The target is a DUF2171 domain-containing protein from Gemmata, possibly just one domain of it: MKGTNNSDIREHMDVFGSCGNQLGTVDHVEGNEIKLTRSGAKANGQHHWIPLGWVESVDNAVRLNKDCGQAVKEWRSESVTTGGAR

The starting binder is a nanobody: QVQLVESGGGSVQAGGSLRLSCAASGNTDLIKTIGWFRQAPGKEREGVAALRVRDGNTYYADSVKGRFTVSLDNAKNTVYLQMNSLKPEDTALYYCAASIIIIRGKVLDDKQYVYWGQGTQVTVSA

In silico complex, binder last:
């Protein structure tokens, strides 16, 4: 265990699924979840939350051991009038 | 992914000592804090002790201060809980848990911890 700051999850970090594609960008850590910004290509203008348990590694980006398609199916979406998932 | 395995639980008379071990494997470089928690029958799970990996800072519940010591053997990726002067009220199922975030709130809050072991029983008889 190293416990150094270079594995900290920080705002503005890119988040990649196991496919290698970017799923979003870190807004901040919130409980046992990472809140993603609304600005990502897959975000549809909404915040999303992914579990910390999906994290495989952290360096200059957050890298998940979660399939990119499954991540988008399973992630929690911001609650809005048109949103279906919480 | 991180796996945690506890060992060292057992039965002991009041005043005795036990040392619990928590062996971490997988991507252990993610781990920021290791905590020990316990749950007695009919009670809520409570934080016992924790160690922050970066600086070795330790945290203890008031009920165990001066009796329990948490330590890290980083070469073995193993955290220990040395429990001295054991009392019957220390009887519980003991869990180790890992946080992969920098904890900003209460370190002994179980909601801060993502990975959990399966637990080891400690029984202290009068």
């Amino acid at each position: 265990m190293k416990g150094t700051n270079n594995s900290d999850i920080r705002e503005h970090m890119d988040v990649f699924g196991s496919c290698g594609n970017q799923l979003g960008t870190v807004d901040h850590v919130e409980g046992n979840e990472i809140k993603l910004t609304r600005s990502g290509a897959k975000a549809n203008g909404q915040h999303h939350w992914i579990p910390l348990g999906w994290v495989e590694s952290v360096d200059n980006a957050v890298r998940l051991n979660k399939d990119c398609g499954q991540a988008v199916k399973e992630w929690r979406s911001e609650s809005v009038t048109t949103g279906g998932a919480r | 992914q991180v796996q945690l395995v506890e060992s060292g639980g057992g039965s002991v008379q009041a005043g005795g000592s036990l040392r619990l071990s928590c062996a971490a494997s997988g991507n252990t470089d993610l781990i920021k804090t290791i905590g020990w928690f316990r749950q007695a029958p009919g009670k809520e799970r409570e934080g016992v002790a924790a160690l922050r990996v970066r600086d070795g800072n330790t945290y203890y519940a008031d009920s165990v201060k001066g009796r329990f010591t948490v330590s890290l053997d980083n070469a073995k990726n193993t955290v220990y809980l040395q429990m001295n002067s054991l009392k019957p009220e220390d009887t519980a199922l003991y869990y180790c848990a890992a946080s992969i975030i920098i904890i900003r709130g209460k370190v002994l809050d179980d909601k801060q911890y993502v990975y959990w072991g399966q637990g080891t029983q400690v029984t202290v008889s009068a």

The site spans the target's helical L52 to W54, strand residues V29 and E56 to V58, and loop residues including M1, K2, S7, D8, N32 and V55. Numbering is sequential along each chain, with no antibody scheme. All structures and binding effects here are computed estimates that await experimental testing. Substitutions are always in the binder, and each mutant is built on and compared with the best design so far, the reference.

We begin with N27->D and L30->I in CDR1. N27 hydrogen-bonds to the backbone of target E56, and L30 rests against target V55, S57 and V58. Predicted binding is worse than the reference's, and no reliable bound structure emerges. Aspartate may forfeit a hydrogen bond, or isoleucine's branching may fit poorly.

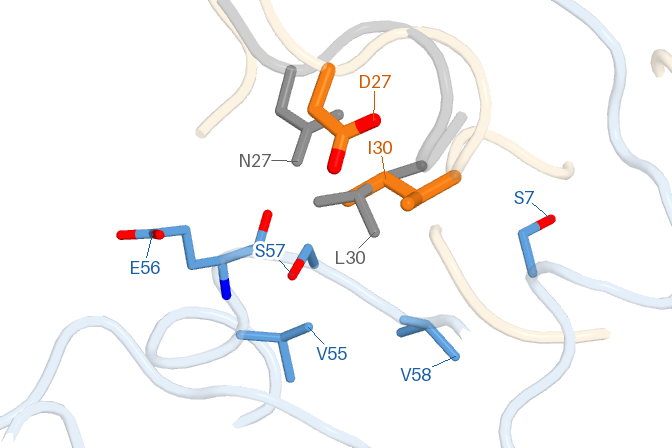
L30->I and N27->D near target V55 to V58, with old side chains gray, new ones orange and target residues blue. Each close-up shows one of several predicted models, with close polar atoms joined by dashes; the discussion ignores those that don't recur across predictions.

Next come D29->G in CDR1 and I101->V in CDR3. D29 forms a salt bridge with target K2 and a backbone hydrogen bond to target S7, while I101 contacts target V29 and L52. The pair yields a binder predicted to be about equivalent to the reference, which stays. V101 keeps both contacts, whereas G29 only grazes the target. New framework contacts with target M1 may offset the loss.

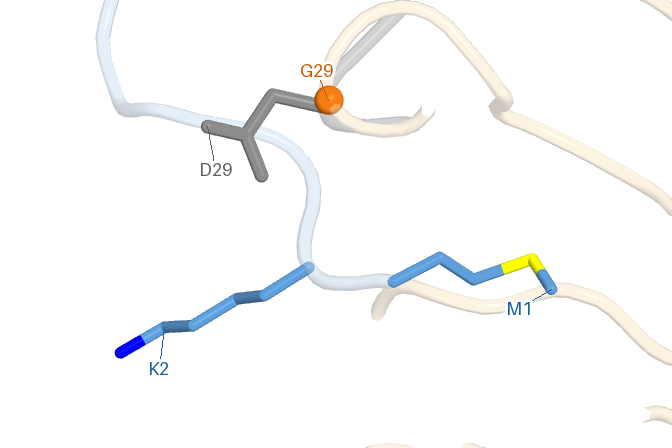
D29->G beside target M1 and K2.

L30->H changes the leucine lying against target V55, S57 and V58, and V53->A shortens a CDR2 residue touching target M1 and G3. This mutant is expected to bind less strongly, and its placement is uncertain. Both substitutions plausibly weaken hydrophobic packing.

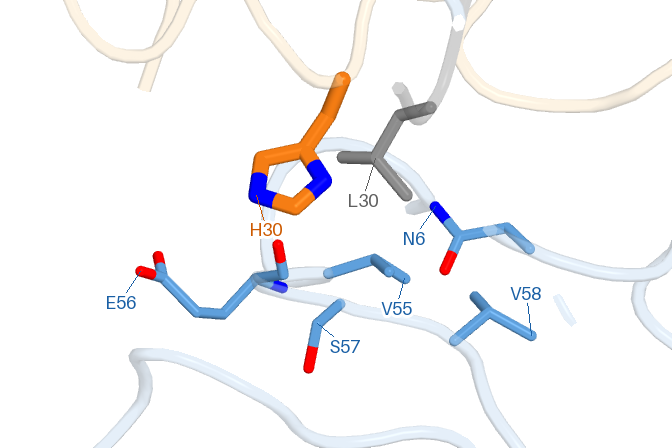
L30->H near target N6 and V55 to V58.

Y115->F removes the hydroxyl from a CDR3 tyrosine that brushes target L52, G53 and V55. Next to the reference, this mutant is modelled to bind better. F115 settles against target G53, while binder Q1 and L72 gain contacts with target N65 and M1, respectively. The ring probably packs more easily with no polar group to accommodate. F115 is carried forward.

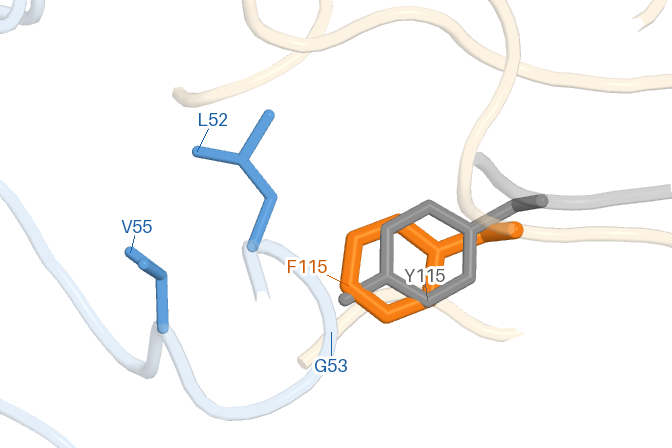
Y115->F beside target L52, G53 and V55.

Now take I100->V with F115->M. In CDR3, I100 lies against target L52 and V55, and F115 against target G53. Computed binding is far worse than the reference's, with no dependable pose. Shortening one side chain and exchanging a ring for a flexible chain may loosen the fit around the helix.

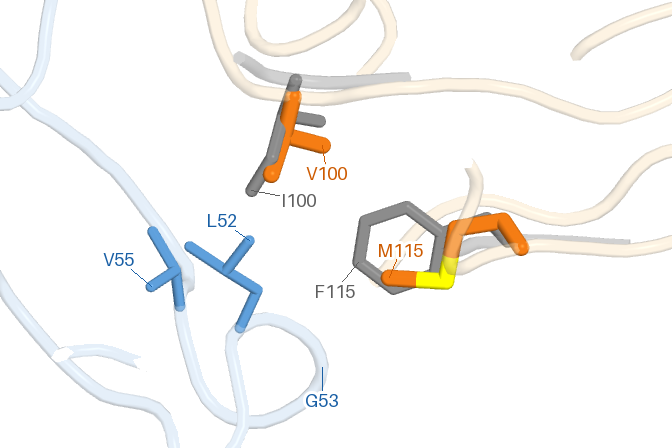
I100->V and F115->M near target L52, G53 and V55.

I100->V, at the same contact with target L52 and V55, is next paired with K111->T, where the lysine's backbone hydrogen-bonds to target N32. This yields a much looser predicted binder, again without a clear placement. The shared substitution suggests that I100's extra carbon matters, though neither mutant isolates it.

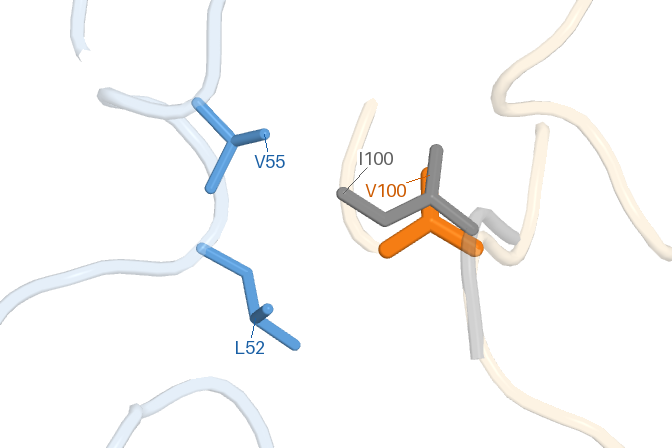
I100->V beside target L52 and V55.

N27->E and R54->S replace two hydrogen-bonding residues, which engage the target's E56 backbone and N5, respectively. The mutant is predicted to bind much less strongly and cannot be positioned reliably. Glutamate, like aspartate, lacks asparagine's side-chain donor and brings negative charge near target E56, but losing R54 could matter as much.

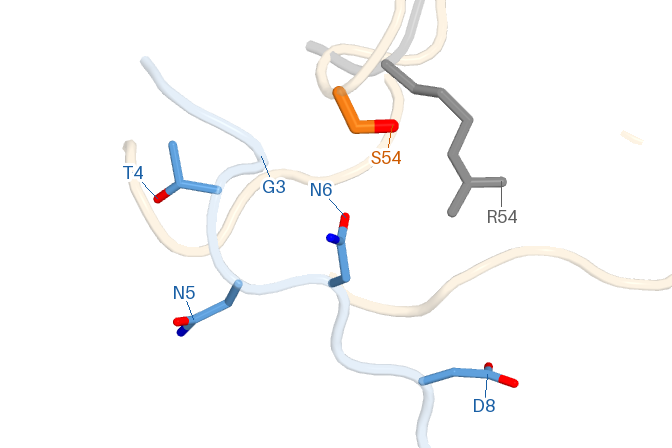
R54->S near target G3 to N6 and D8.

Consider D29->N with I101->V. In this reference, D29 touches target K2 and hydrogen-bonds through its backbone to target S7, and I101 meets target V29 and L52. Against the reference, the mutant is computed to bind better, and both substitutions are kept. The contacts are unchanged, so they do not explain the gain. The earlier tie with G29 and V101 points toward asparagine, although that mutant also differs at position 115.

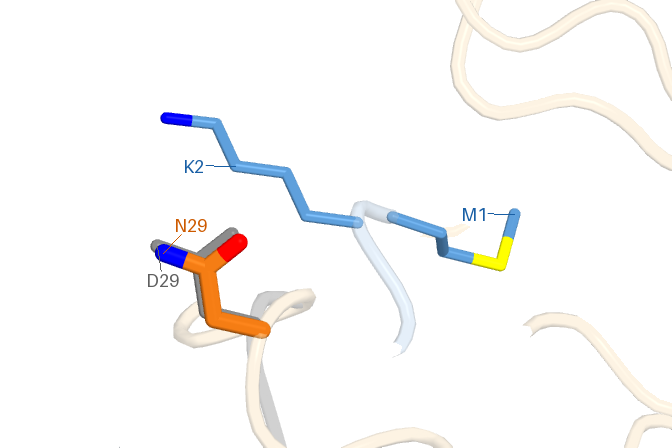
D29->N beside target M1 and K2.

T28->I alters a CDR1 contact with target M1, and L30->R alters the contact with target V55, S57 and V58. Modelled binding is far worse than the reference's, and no trustworthy complex emerges. A long, charged arginine probably suits this valine-rich patch poorly, though I28 may contribute.

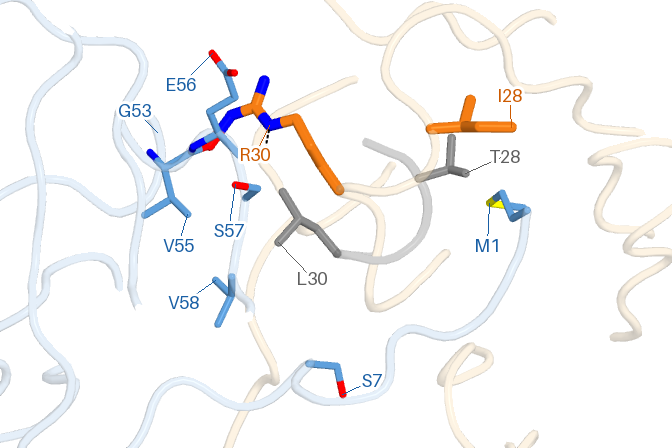
L30->R and T28->I near target M1, S7 and V55 to V58.

G56->D in CDR2 and D109->L in CDR3 change residues with no consistent target contact. Together they yield a tighter predicted binder, which becomes the reference. D56 forms a salt bridge with target K2, and binder L72 and N74 also engage that lysine, while L109 finds no lasting partner. The new charge pair is the likeliest explanation, but neither substitution is tested alone.

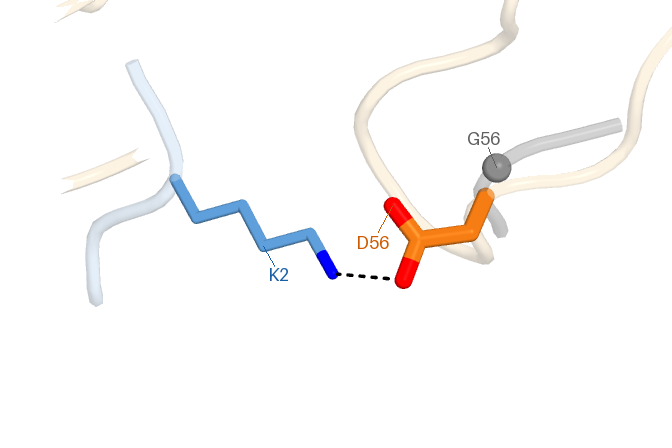
G56->D beside target K2.

Y113->D replaces a CDR3 tyrosine that only skims target N32. The mutant is expected to bind far less strongly, and its own pose is uncertain. So light a contact hardly explains this. The ring may support the loop's shape, or the added charge may disturb it.

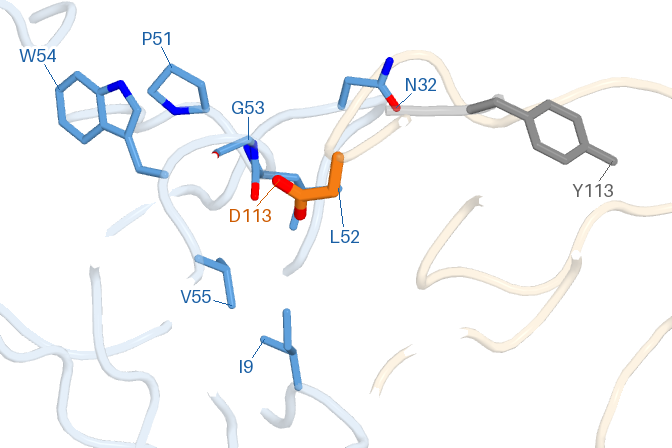
Y113->D laid onto the reference's pose, near target I9, N32 and P51 to V55.

R52->I changes a CDR2 arginine that has no regular partner on the target. Compared with the reference, this mutant is predicted to bind far worse. I52 has no such partner either, but binder Q1 loses contacts with target V55 and E56, even as binder R54 gains a salt bridge with target D8. The effect is presumably indirect, perhaps a shift in how the nanobody sits.

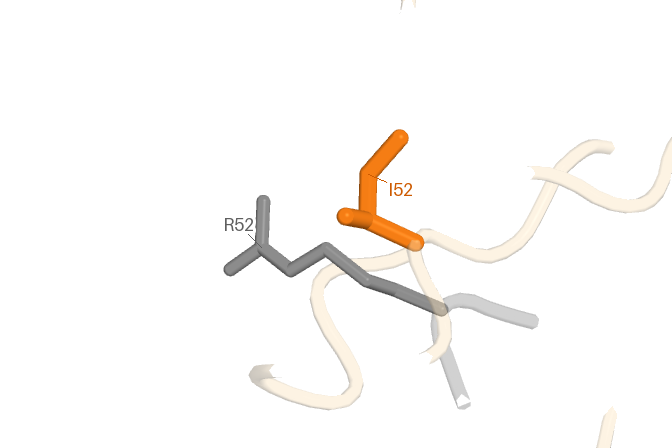
R52->I, with no target residue close enough to draw.

Q112->N shortens a CDR3 residue at the edge of target N32, and F115->Y restores the hydroxyl on the ring touching target G53. Predicted binding is far worse than the reference's. N112 still grazes target N32, while Y115 trades its packing for a hydrogen bond to the backbone of target V55. This fits the earlier preference for phenylalanine, since a hydrogen bond need not repay the cost of shedding water, but N112 may share responsibility.

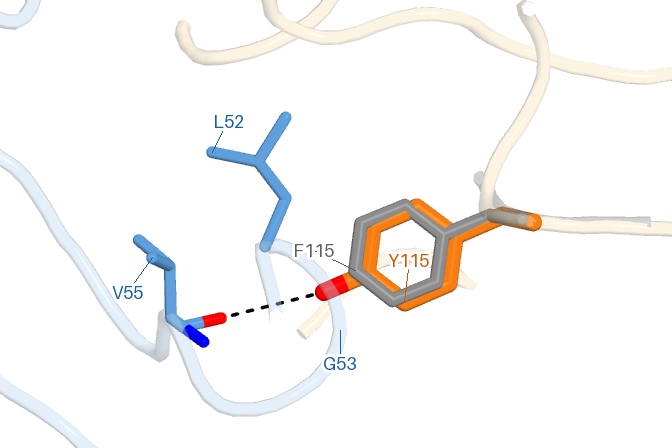
F115->Y beside target L52, G53 and V55.

K32->Q and D56->N neutralize two charges. K32 pairs with target D8 and hydrogen-bonds to target S7, and D56 pairs with target K2. The result is a much looser binder in the prediction. Q32 keeps the hydrogen bond and touches target G3, but both salt bridges vanish. Their loss is the probable cause, in unknown proportions.

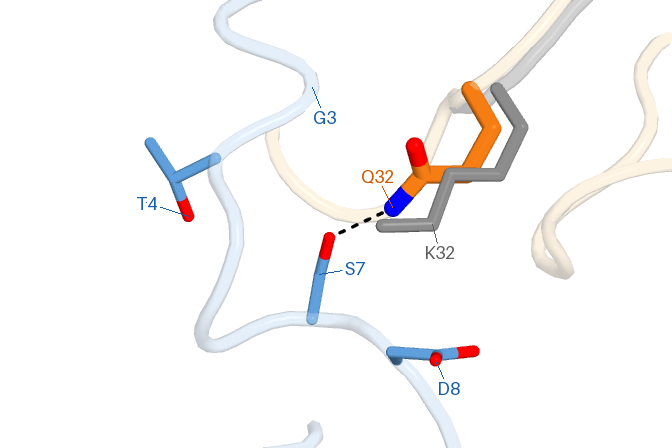
K32->Q near target G3, T4, S7 and D8.

Q112->Y puts a ring where glutamine lightly touches target N32. This mutant is modelled to bind less strongly. Tyrosine makes the same faint contact, which leaves the decline unexplained.

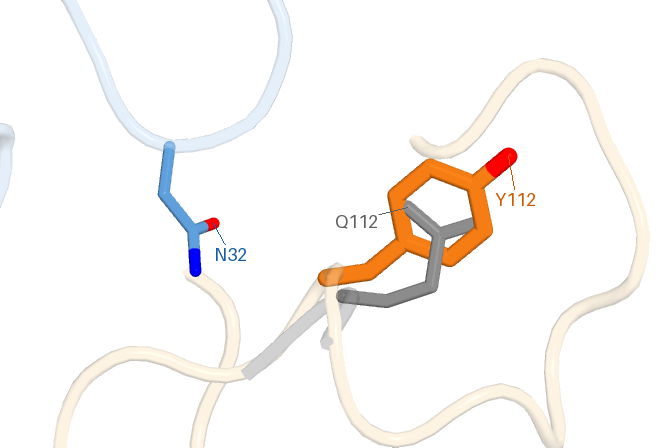
Q112->Y beside target N32.

T28->V changes a residue that now just brushes target M1, and V114->A trims a CDR3 side chain resting on target L52. Next to the reference, the mutant is computed to bind worse. V28 packs against target M1 and A114 still reaches target L52, but binder Q1 and L30 lose contacts with target V55, and binder V79 with target M1. Either substitution might shift the packing across the site.

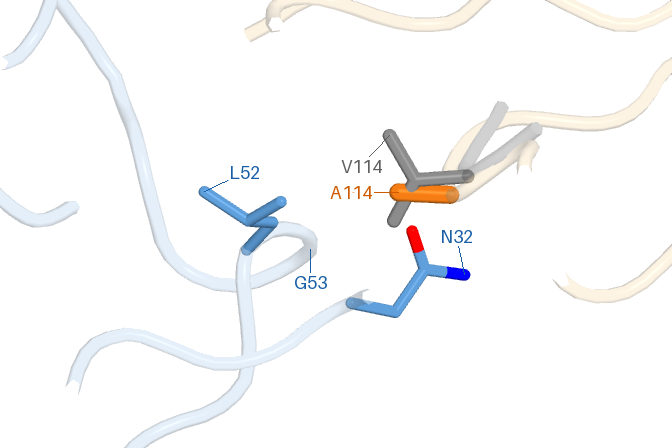
V114->A near target N32, L52 and G53.

The best design overall carries D29->N, G56->D, I101->V, D109->L and Y115->F, has a confidently modelled interface, and is predicted to bind far better than the start: QVQLVESGGGSVQAGGSLRLSCAASGNTNLIKTIGWFRQAPGKEREGVAALRVRDDNTYYADSVKGRFTVSLDNAKNTVYLQMNSLKPEDTALYYCAASIVIIRGKVLLDKQYVFWGQGTQVTVSA

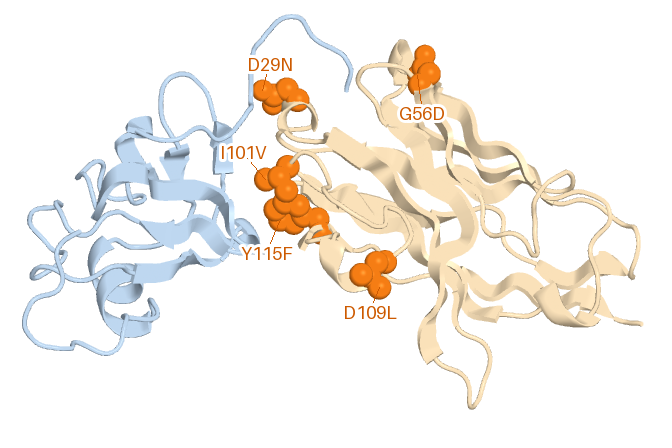
The final complex, with the target pale blue, the binder pale orange and side chains that differ from the start as orange spheres.

For this target, the predictions favor nonpolar side chains around the helix and neighboring strands. Binder L30 covers target V55, S57 and V58, binder I100, V101 and V114 gather around target L52, and binder F115 lies on target G53, where it does better than tyrosine.

Near the target's N-terminus, they favor complementary charges: positive K32 on the binder for target D8, and negative D56 for target K2. Nonpolar binder residues I31, V53, L72 and V79 surround target M1. Neutral asparagines suit binder positions 27 and 29, and framework Q1, N74 and N77 add hydrogen bonds to the target's backbone.

The predictions disfavor R52->I, Q112->Y and Y113->D individually, so a residue with little direct contact is not necessarily free to change. With less certainty, because the evidence comes from paired substitutions, they also argue against acids at binder position 27, replacing L30, shrinking I100 or V114, and neutralizing the two salt bridges.